The target was an anti-anti-sigma factor from a Gammaproteobacteria bacterium, or possibly one domain of it. Its binding site was mostly helical, combining residues between Glu124 and Gln159 with smaller patches around Arg23, Ser58 and Ser94.

Target sequence: MTGRILHKVVDASHVLKPVGDVRVTQGPILNQFLQHLNEIDILKSVIVDLSDTECLDSTALGFLAKIAIATRSQFGFKPTLLFGHEDIHRVIASMGFDEIFVILKASNNGYADMAELVADQITEEGLHDQVLDAHKTLMQLNHRNFEAFRDLVCALEAQCPESAQKGLRATG

The binder was a 74-residue helical miniprotein that began as: NLSGLSIKELAQLFISFLASNNISFREIISSIRDFEPIFLKHVRRKRDDGDDIDDDDVDALNLMKALFGLTHLP

Here is the predicted structure of the unmutated complex.
């Protein structure tokens, strides 16, 4: 099922609910939310509700990590991440999300009347940039992730003119 | 000898291959797509043979499952 990102604001608390197959194609939506954090004056909590999430790819995980990091940096607290299925729990735990989220099992009470967030289509260049940025973010979470993603990030950077010059021809 | 590699070792070998060959973004995605059946078959063999699958292997499996999601681009 194609992924959707639902959102609701309740008493300065933001609930973000990714539903279905949440992949790189939902990255622009997650990025829009990330940018909106810069405009919020009063924020009491951020809740990422994965209870109806069926699949997460590594780009989606990277953007969720960016939201957590920005929340901590800008407002001084860890957001909450709710899981439903143990398969999702295992994925987020293996990526080190317990260091940047308060991870809890979802209760059965959903949020009524959530709005669906939408974004413009992404170009191939934009897709590449989002994939690279997401994996850099995952790489930075801990030493295990750094080692796991280092070579992939290197491969992705080889197409970016700025990054491709960095390590391959340092003296040449 | 691929059949002798752990799940973690096979994942590391593939990712290192991507980094070593300076391939385009499209080629990276295509390579991940081509690798998926090979990797999942290896995981199935390890499970069927009763080989030890440790926490590092589970982490590598979860990493690769997340990467395979990239091949489902519109």
């Amino acid at each position: 099922m194609t992924g959707r990102i639902l959102h609701k604001v309740v008493d300065a608390s933001h609930v973000l609910k990714p539903v279905g197959d949440v992949r790189v194609t939902q990255g622009p939506i997650l990025n829009q939310f990330l940018q909106h954090l810069n405009e919020i004056d009063i924020l009491k909590s951020v809740i990422v509700d994965l209870s109806d999430t069926e699949c997460l790819d590594s780009t989606a995980l990277g953007f969720l990590a960016k939201i957590a990091i920005a929340t901590r940096s800008q407002f001084g607290f860890k957001p909450t991440l709710l899981f439903g299925h143990e398969d999702i729990h295992r994925v987020i735990a293996s990526m080190g999300f317990d260091e940047i989220f308060v991870i809890l099992k979802a209760s059965n009470n959903g949020y009524a009347d959530m709005a669906e967030l939408v974004a413009d289509q992404i170009t191939e260049e934009g897709l590449h940039d989002q994939v690279l940025d997401a994996h850099k973010t995952l790489m930075q979470l801990n030493h295990r992730n750094f080692e796991a993603f280092r070579d992939l990030v290197c491969a992705l950077e080889a197409q970016c003119p700025e990054s491709a010059q960095k390590g391959l021809r340092a003296t040449g | 000898n691929l059949s002798g590699l752990s799940i973690k070792e096979l994942a590391q070998l593939f990712i290192s291959f991507l980094a070593s060959n300076n391939i385009s973004f499209r080629e990276i995605i295509s390579s991940i797509r081509d690798f998926e059946p090979i990797f999942l078959k290896h995981v199935r063999r390890k499970r069927d043979d009763g080989d030890d699958i440790d926490d590092d292997d589970v982490d590598a499996l979860n990493l690769m499952k997340a990467l395979f999601g990239l091949t489902h681009l519109p």

All structures were predicted, and the effect of each swap was inferred from a computed assessment of the interface rather than measured. Each design was made from, and compared with, the best one so far, called the incumbent.

The first design, P74F, replaced the binder's terminal proline, which rested on target Thr25. The modelled interaction was essentially unchanged, and the starting sequence remained the incumbent. Phe74 lay against target Glu124 instead, apparently trading one contact for another of similar worth.

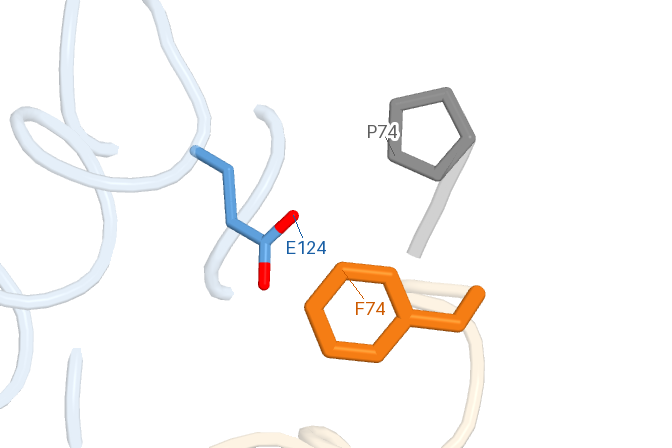
P74F near target Glu124, with the old binder laid onto the new pose, the old side chain gray, the new one orange and the target blue. Each close-up shows one of several predicted models, with close polar atoms joined by dashes; the text counts only contacts that most of the models share.

In the third helix, L63K replaced a leucine that touched target Phe149. The modelled interaction became much stronger, and this design became the incumbent. Lys63 lay against target Met95, Asn145, Ala148 and Phe149 and hydrogen-bonded to Asn145 and the Ser94 backbone, while binder Asp56 gained a salt bridge to target Arg144. Lysine probably suited this site because its carbon chain preserved nonpolar contact while its amine reached polar partners.

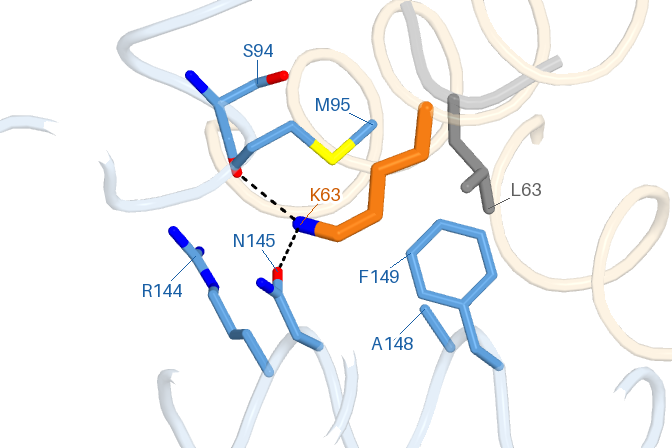
L63K among target Ser94, Met95, Asn145, Ala148 and Phe149.

I15L+L67I altered binder Ile15, which sat against target Asp151 and Leu152, and binder Leu67, which grazed target Ser58, His135 and Leu152. The pair was predicted to improve binding and was carried forward. Leu15 made only light contact, whereas Ile67 settled against target Phe149 and Leu152, and binder Leu70 met target His135. Better seating of the third helix may have outweighed a lost hydrogen bond from binder Ser16 to target Asp151, though neither swap was tested alone.

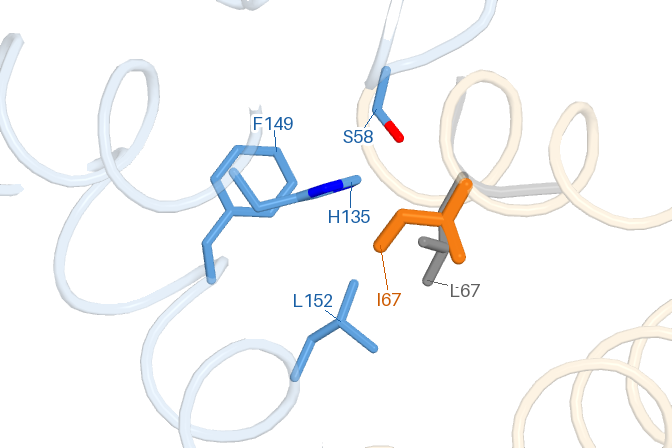
L67I with target Ser58, His135, Phe149 and Leu152.

Binder Ala66, the site of A66K, nestled against target Ser58, with a hydrogen bond joining their backbones. The modelled interface deteriorated sharply, and the swap was dropped. The binder could no longer be placed reliably, suggesting that so close an approach left no room for a long side chain.

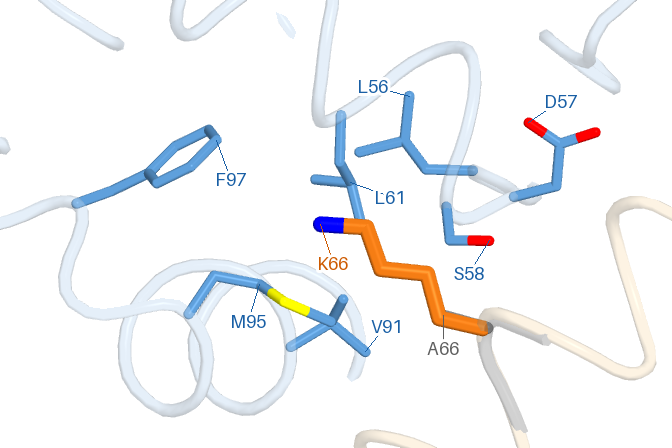
A66K laid onto the earlier pose, near target Asp57, Ser58, Leu61 and Met95.

N62R exchanged an asparagine that leaned on target Ser94. Predicted binding held steady, so the incumbent stayed. Arg62 kept that contact and reached target Arg90, where repulsion between like charges may have cancelled the added packing.

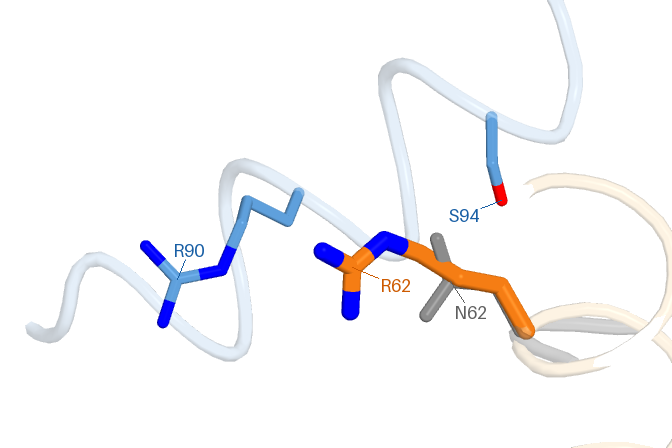
N62R beside target Arg90 and Ser94.

L15H+D56W changed binder Leu15, in light contact with target Ala148, Asp151 and Leu152, and binder Asp56, salt-bridged to target Arg144. The modelled interaction became far weaker. His15 hydrogen-bonded to target Asp151, but Trp56 found no stable partner and the binder shifted, losing contacts made by its Ala19, Ile67 and Leu70. The missing salt bridge plausibly contributed, although either swap could have caused the movement.

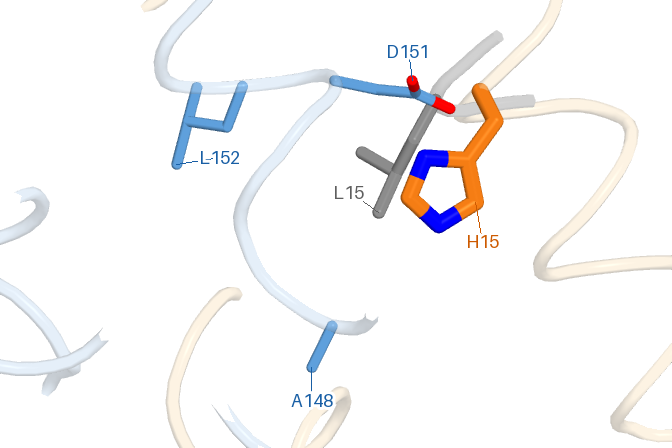
L15H with target Ala148, Asp151 and Leu152.

R26Y+D55W replaced an arginine that formed a salt bridge with target Glu124 and an aspartate that brushed target Arg144. Together the swaps were predicted to impair binding. Tyr26 still touched Glu124 and Trp55 lay against Arg144, but the salt bridge was gone, as was the contact of binder Leu70 with target His135. Aromatic packing seemed a poor substitute for charge pairing here.

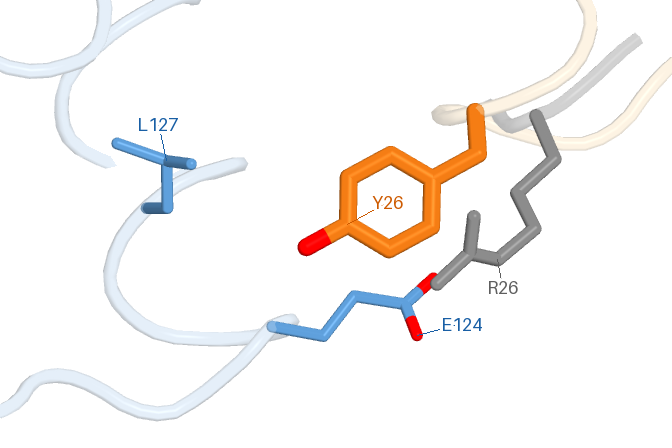
R26Y beside target Glu124 and Leu127.

L15I+K63L restored two starting residues, replacing the lightly engaged Leu15 and the Lys63 that bonded to target Ser94 and Asn145. A large deterioration of the modelled interface followed. Ile15 rested on target Asp151 and Leu152, while Leu63 kept only target Phe149, which binder Ile67 no longer packed against. Given the earlier effect of L63K alone, losing the lysine was the likelier cause.

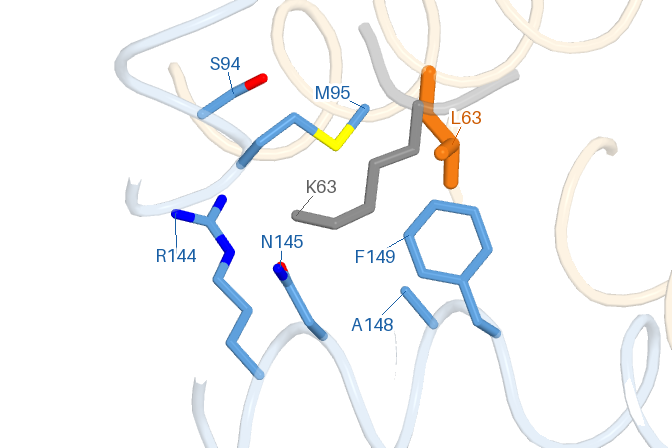
K63L among target Ser94, Met95, Asn145 and Phe149.

In the binder's tail, L73F enlarged a leucine lying against target Val24 and Leu127. This made little difference to predicted binding and was not retained. Phe73 touched the same residues, suggesting that the patch accepted either hydrophobic side chain without rewarding extra bulk.

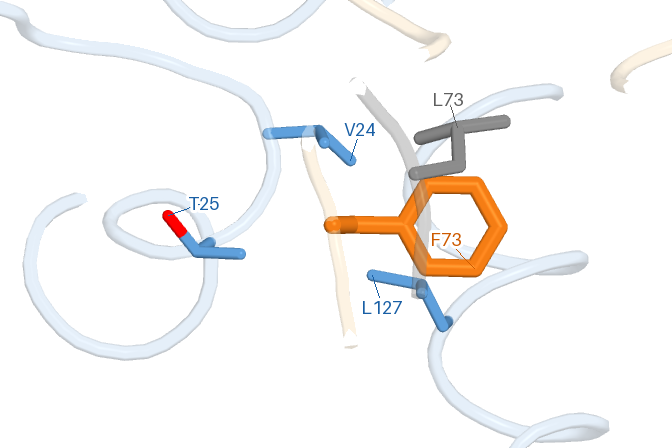
L73F with target Val24, Thr25 and Leu127.

K63M+H72E replaced the lysine linking target Ser94 and Asn145, along with a histidine resting on target Arg23. The modelled interaction weakened. Met63 lay against target Ala148 and Phe149 without hydrogen bonds, Glu72 touched Arg23 without forming a salt bridge, and binder Asp56 lost its bridge to target Arg144. Methionine approximates lysine's shape but lacks its amine, which may explain the decline, though H72E could have shared in it.

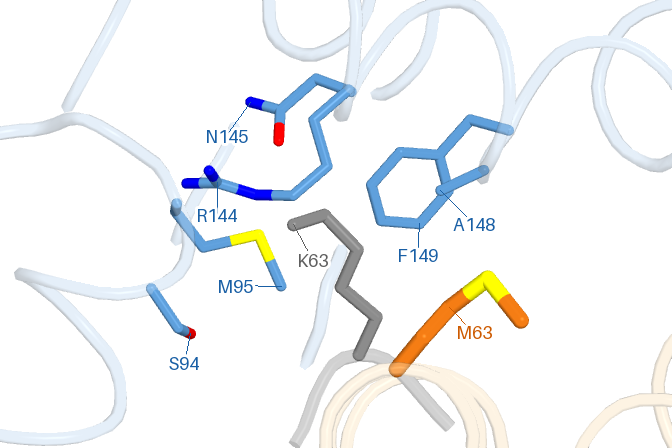
K63M with target Ser94, Asn145, Ala148 and Phe149.

I28N+D59E altered binder Ile28, which covered target Ala155 and Leu156, and binder Asp59, which formed a salt bridge with target Arg144. The combination was predicted to impair binding severely. No reliable arrangement emerged from which to read new contacts. A polar amide on a hydrophobic patch was a plausible cause, but the longer acid might also have fitted poorly.

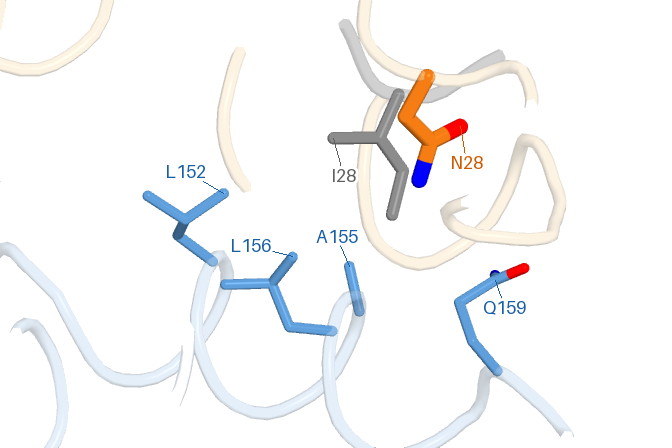
I28N laid onto the earlier pose, near target Leu152, Ala155, Leu156 and Gln159.

L15F+D59N enlarged the leucine that skimmed target Ala148, Asp151 and Leu152 and neutralized the aspartate paired with target Arg144. The result was a much weaker modelled interaction. Phe15 pressed against Asp151 and Leu152, and binder Ala19 moved from target Asp151 to Ala155, while Asn59 scarcely reached target Ser94 and Arg144. Lost charge pairing, added bulk on the first helix, or both could have been responsible.

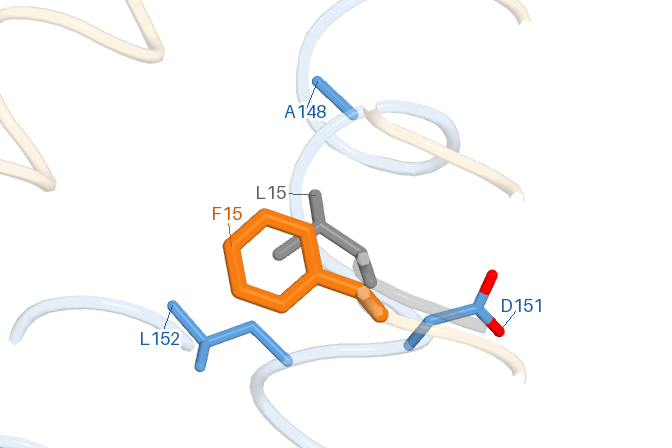
L15F with target Ala148, Asp151 and Leu152.

Q12F replaced a first-helix glutamine that only grazed target Asp151. The modelled interface deteriorated greatly. Phe12 had no lasting contact with the target, and the binder moved, losing contacts from its Ala19 and Ile28 as well as the bond from Lys63 to the target's Ser94 backbone. The local contacts did not explain why so peripheral a swap shifted the binder.

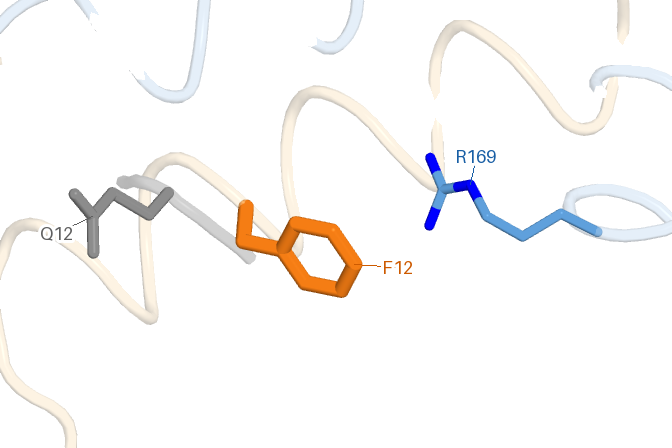
Q12F and target Arg169, with the old binder laid onto the new pose.

Two binder leucines changed in L18Y+L70Q: Leu18 lightly touched target Leu152 and Ala155, and Leu70 lay against target His135. Predicted binding fell steeply. Tyr18 remained as marginal as its predecessor, but Gln70 held no consistent contact, binder Ile67 left target Leu152, and binder Asp59 lost its salt bridge. This pointed to a need for hydrophobic packing at position 70, without excluding a cost from the tyrosine.

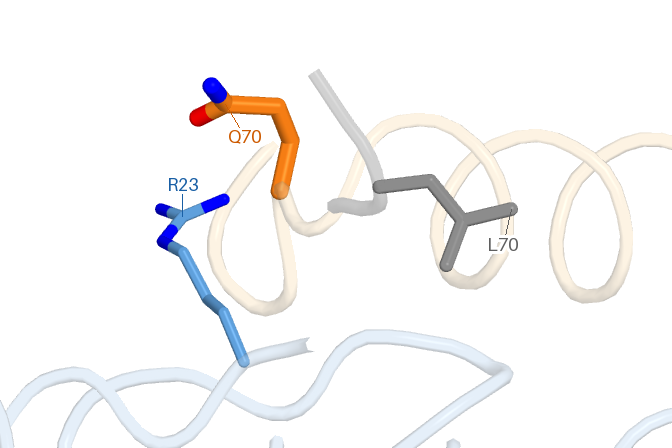
L70Q and target Arg23, with the old binder laid onto the new pose.

N62I+P74F replaced the asparagine on target Ser94 and the proline on target Thr25. The modelled interface improved, making this design the incumbent. Ile62 covered target Val91 as well as Ser94, Phe74 met target Glu124, and binder Asp59 and Lys63 each gained a hydrogen bond to Ser94. Because P74F alone had been neutral, nonpolar packing by Ile62 was the likelier source, although that earlier comparison used a different background.

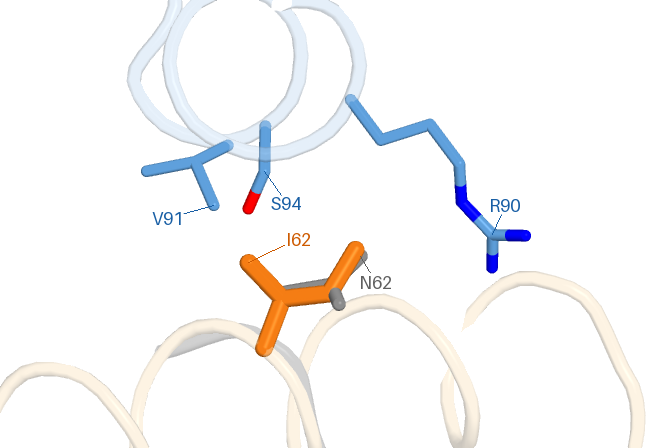
N62I beside target Arg90, Val91 and Ser94.

S16H exchanged a serine at the fringe of target Asp151. The modelled interaction stayed about level, and the incumbent was kept. His16 made the same faint contact, so the larger side chain apparently added little.

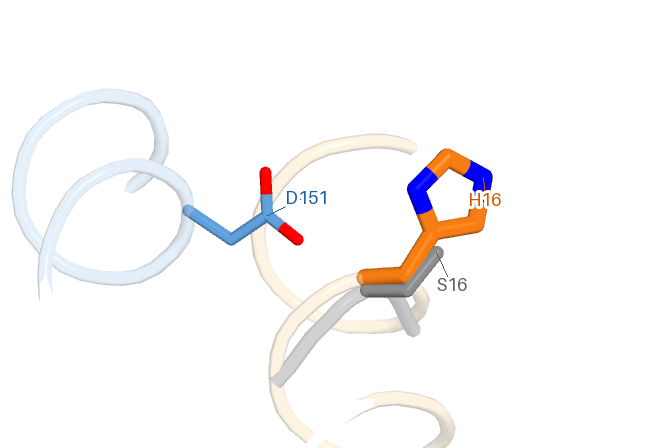
S16H beside target Asp151.

In the second helix, F25Q removed a ring set against target His128, Val131 and Leu156. This swap was predicted to impair binding greatly. Gln25 retained His128 and gained target Gln159, including a hydrogen bond through its own backbone, but lost both aliphatic partners, and binder Arg26 ceased to pack against target Glu124. The polar contact seemingly could not repay the lost hydrophobic burial.

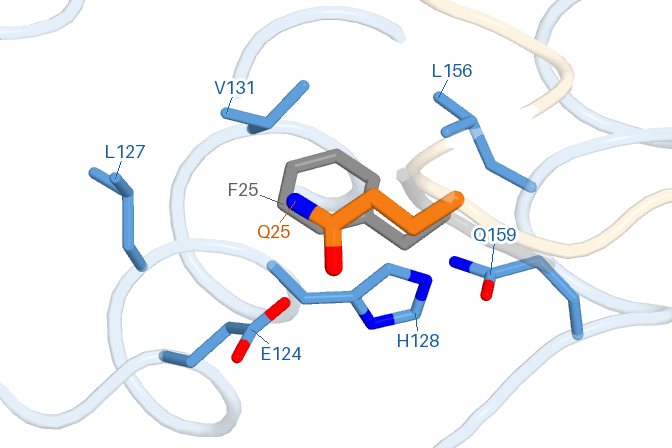
F25Q among target His128, Val131, Leu156 and Gln159.

K63M+G69A changed the lysine bonded to target Ser94 and Asn145 and a glycine that skirted target Arg23, Val24 and Asp57. The modelled interaction grew weaker, and the incumbent stood. Ala69 touched Asp57 and made a backbone hydrogen bond to Arg23, but Met63 again offered only packing, and binder Asp59, Leu70 and His72 each lost a contact. Both methionine designs were consistent with a need for the amine, though neither isolated it.

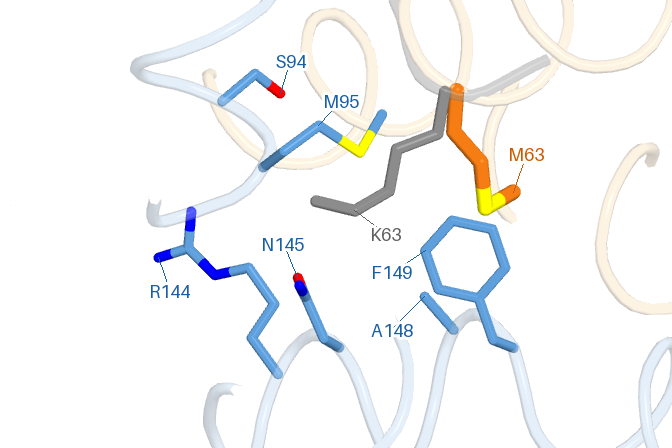
K63M near target Ser94, Arg144, Asn145, Ala148 and Phe149.

The best design overall carried I15L+N62I+L63K+L67I+P74F. Its interface was confidently predicted, and its modelled interaction was far stronger than that of the start.

Its sequence was: NLSGLSIKELAQLFLSFLASNNISFREIISSIRDFEPIFLKHVRRKRDDGDDIDDDDVDALIKMKAIFGLTHLF

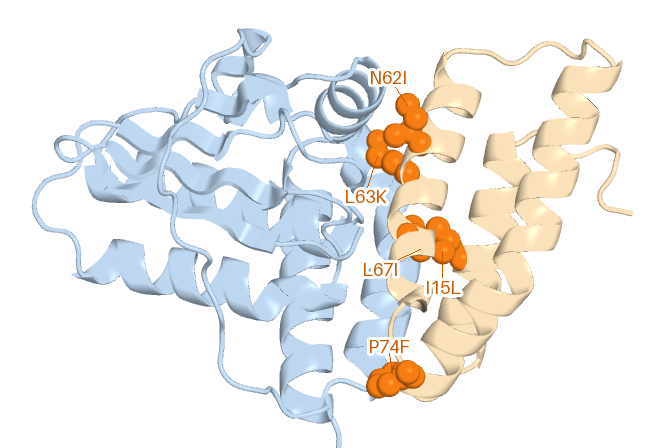
The whole final complex, with the target pale blue, the binder pale orange and side chains that differ from the start as orange spheres.

Taken together, the predictions favored a binder whose second and third helices supplied hydrophobic packing alongside well-placed polar groups. The clearest preferences were for lysine at binder position 63, lying along target Phe149 and bonding to Ser94 and Asn145; phenylalanine at 25, covering target Val131 and Leu156; and a small residue at 66, where the backbone met target Ser58. Paired swaps gave less direct support to aliphatic side chains at binder positions 28, 62, 67 and 70, arginine at 26 opposite target Glu124, and aspartates at 56 and 59 near target Arg144.

Binder positions 16, 73 and 74 tolerated the alternatives tried. The predictions disfavored polar replacements for hydrophobic anchors, a purely nonpolar residue at 63, a long side chain at 66, phenylalanine at 12, and designs that gave up charged partners for the target's Glu124 or Arg144.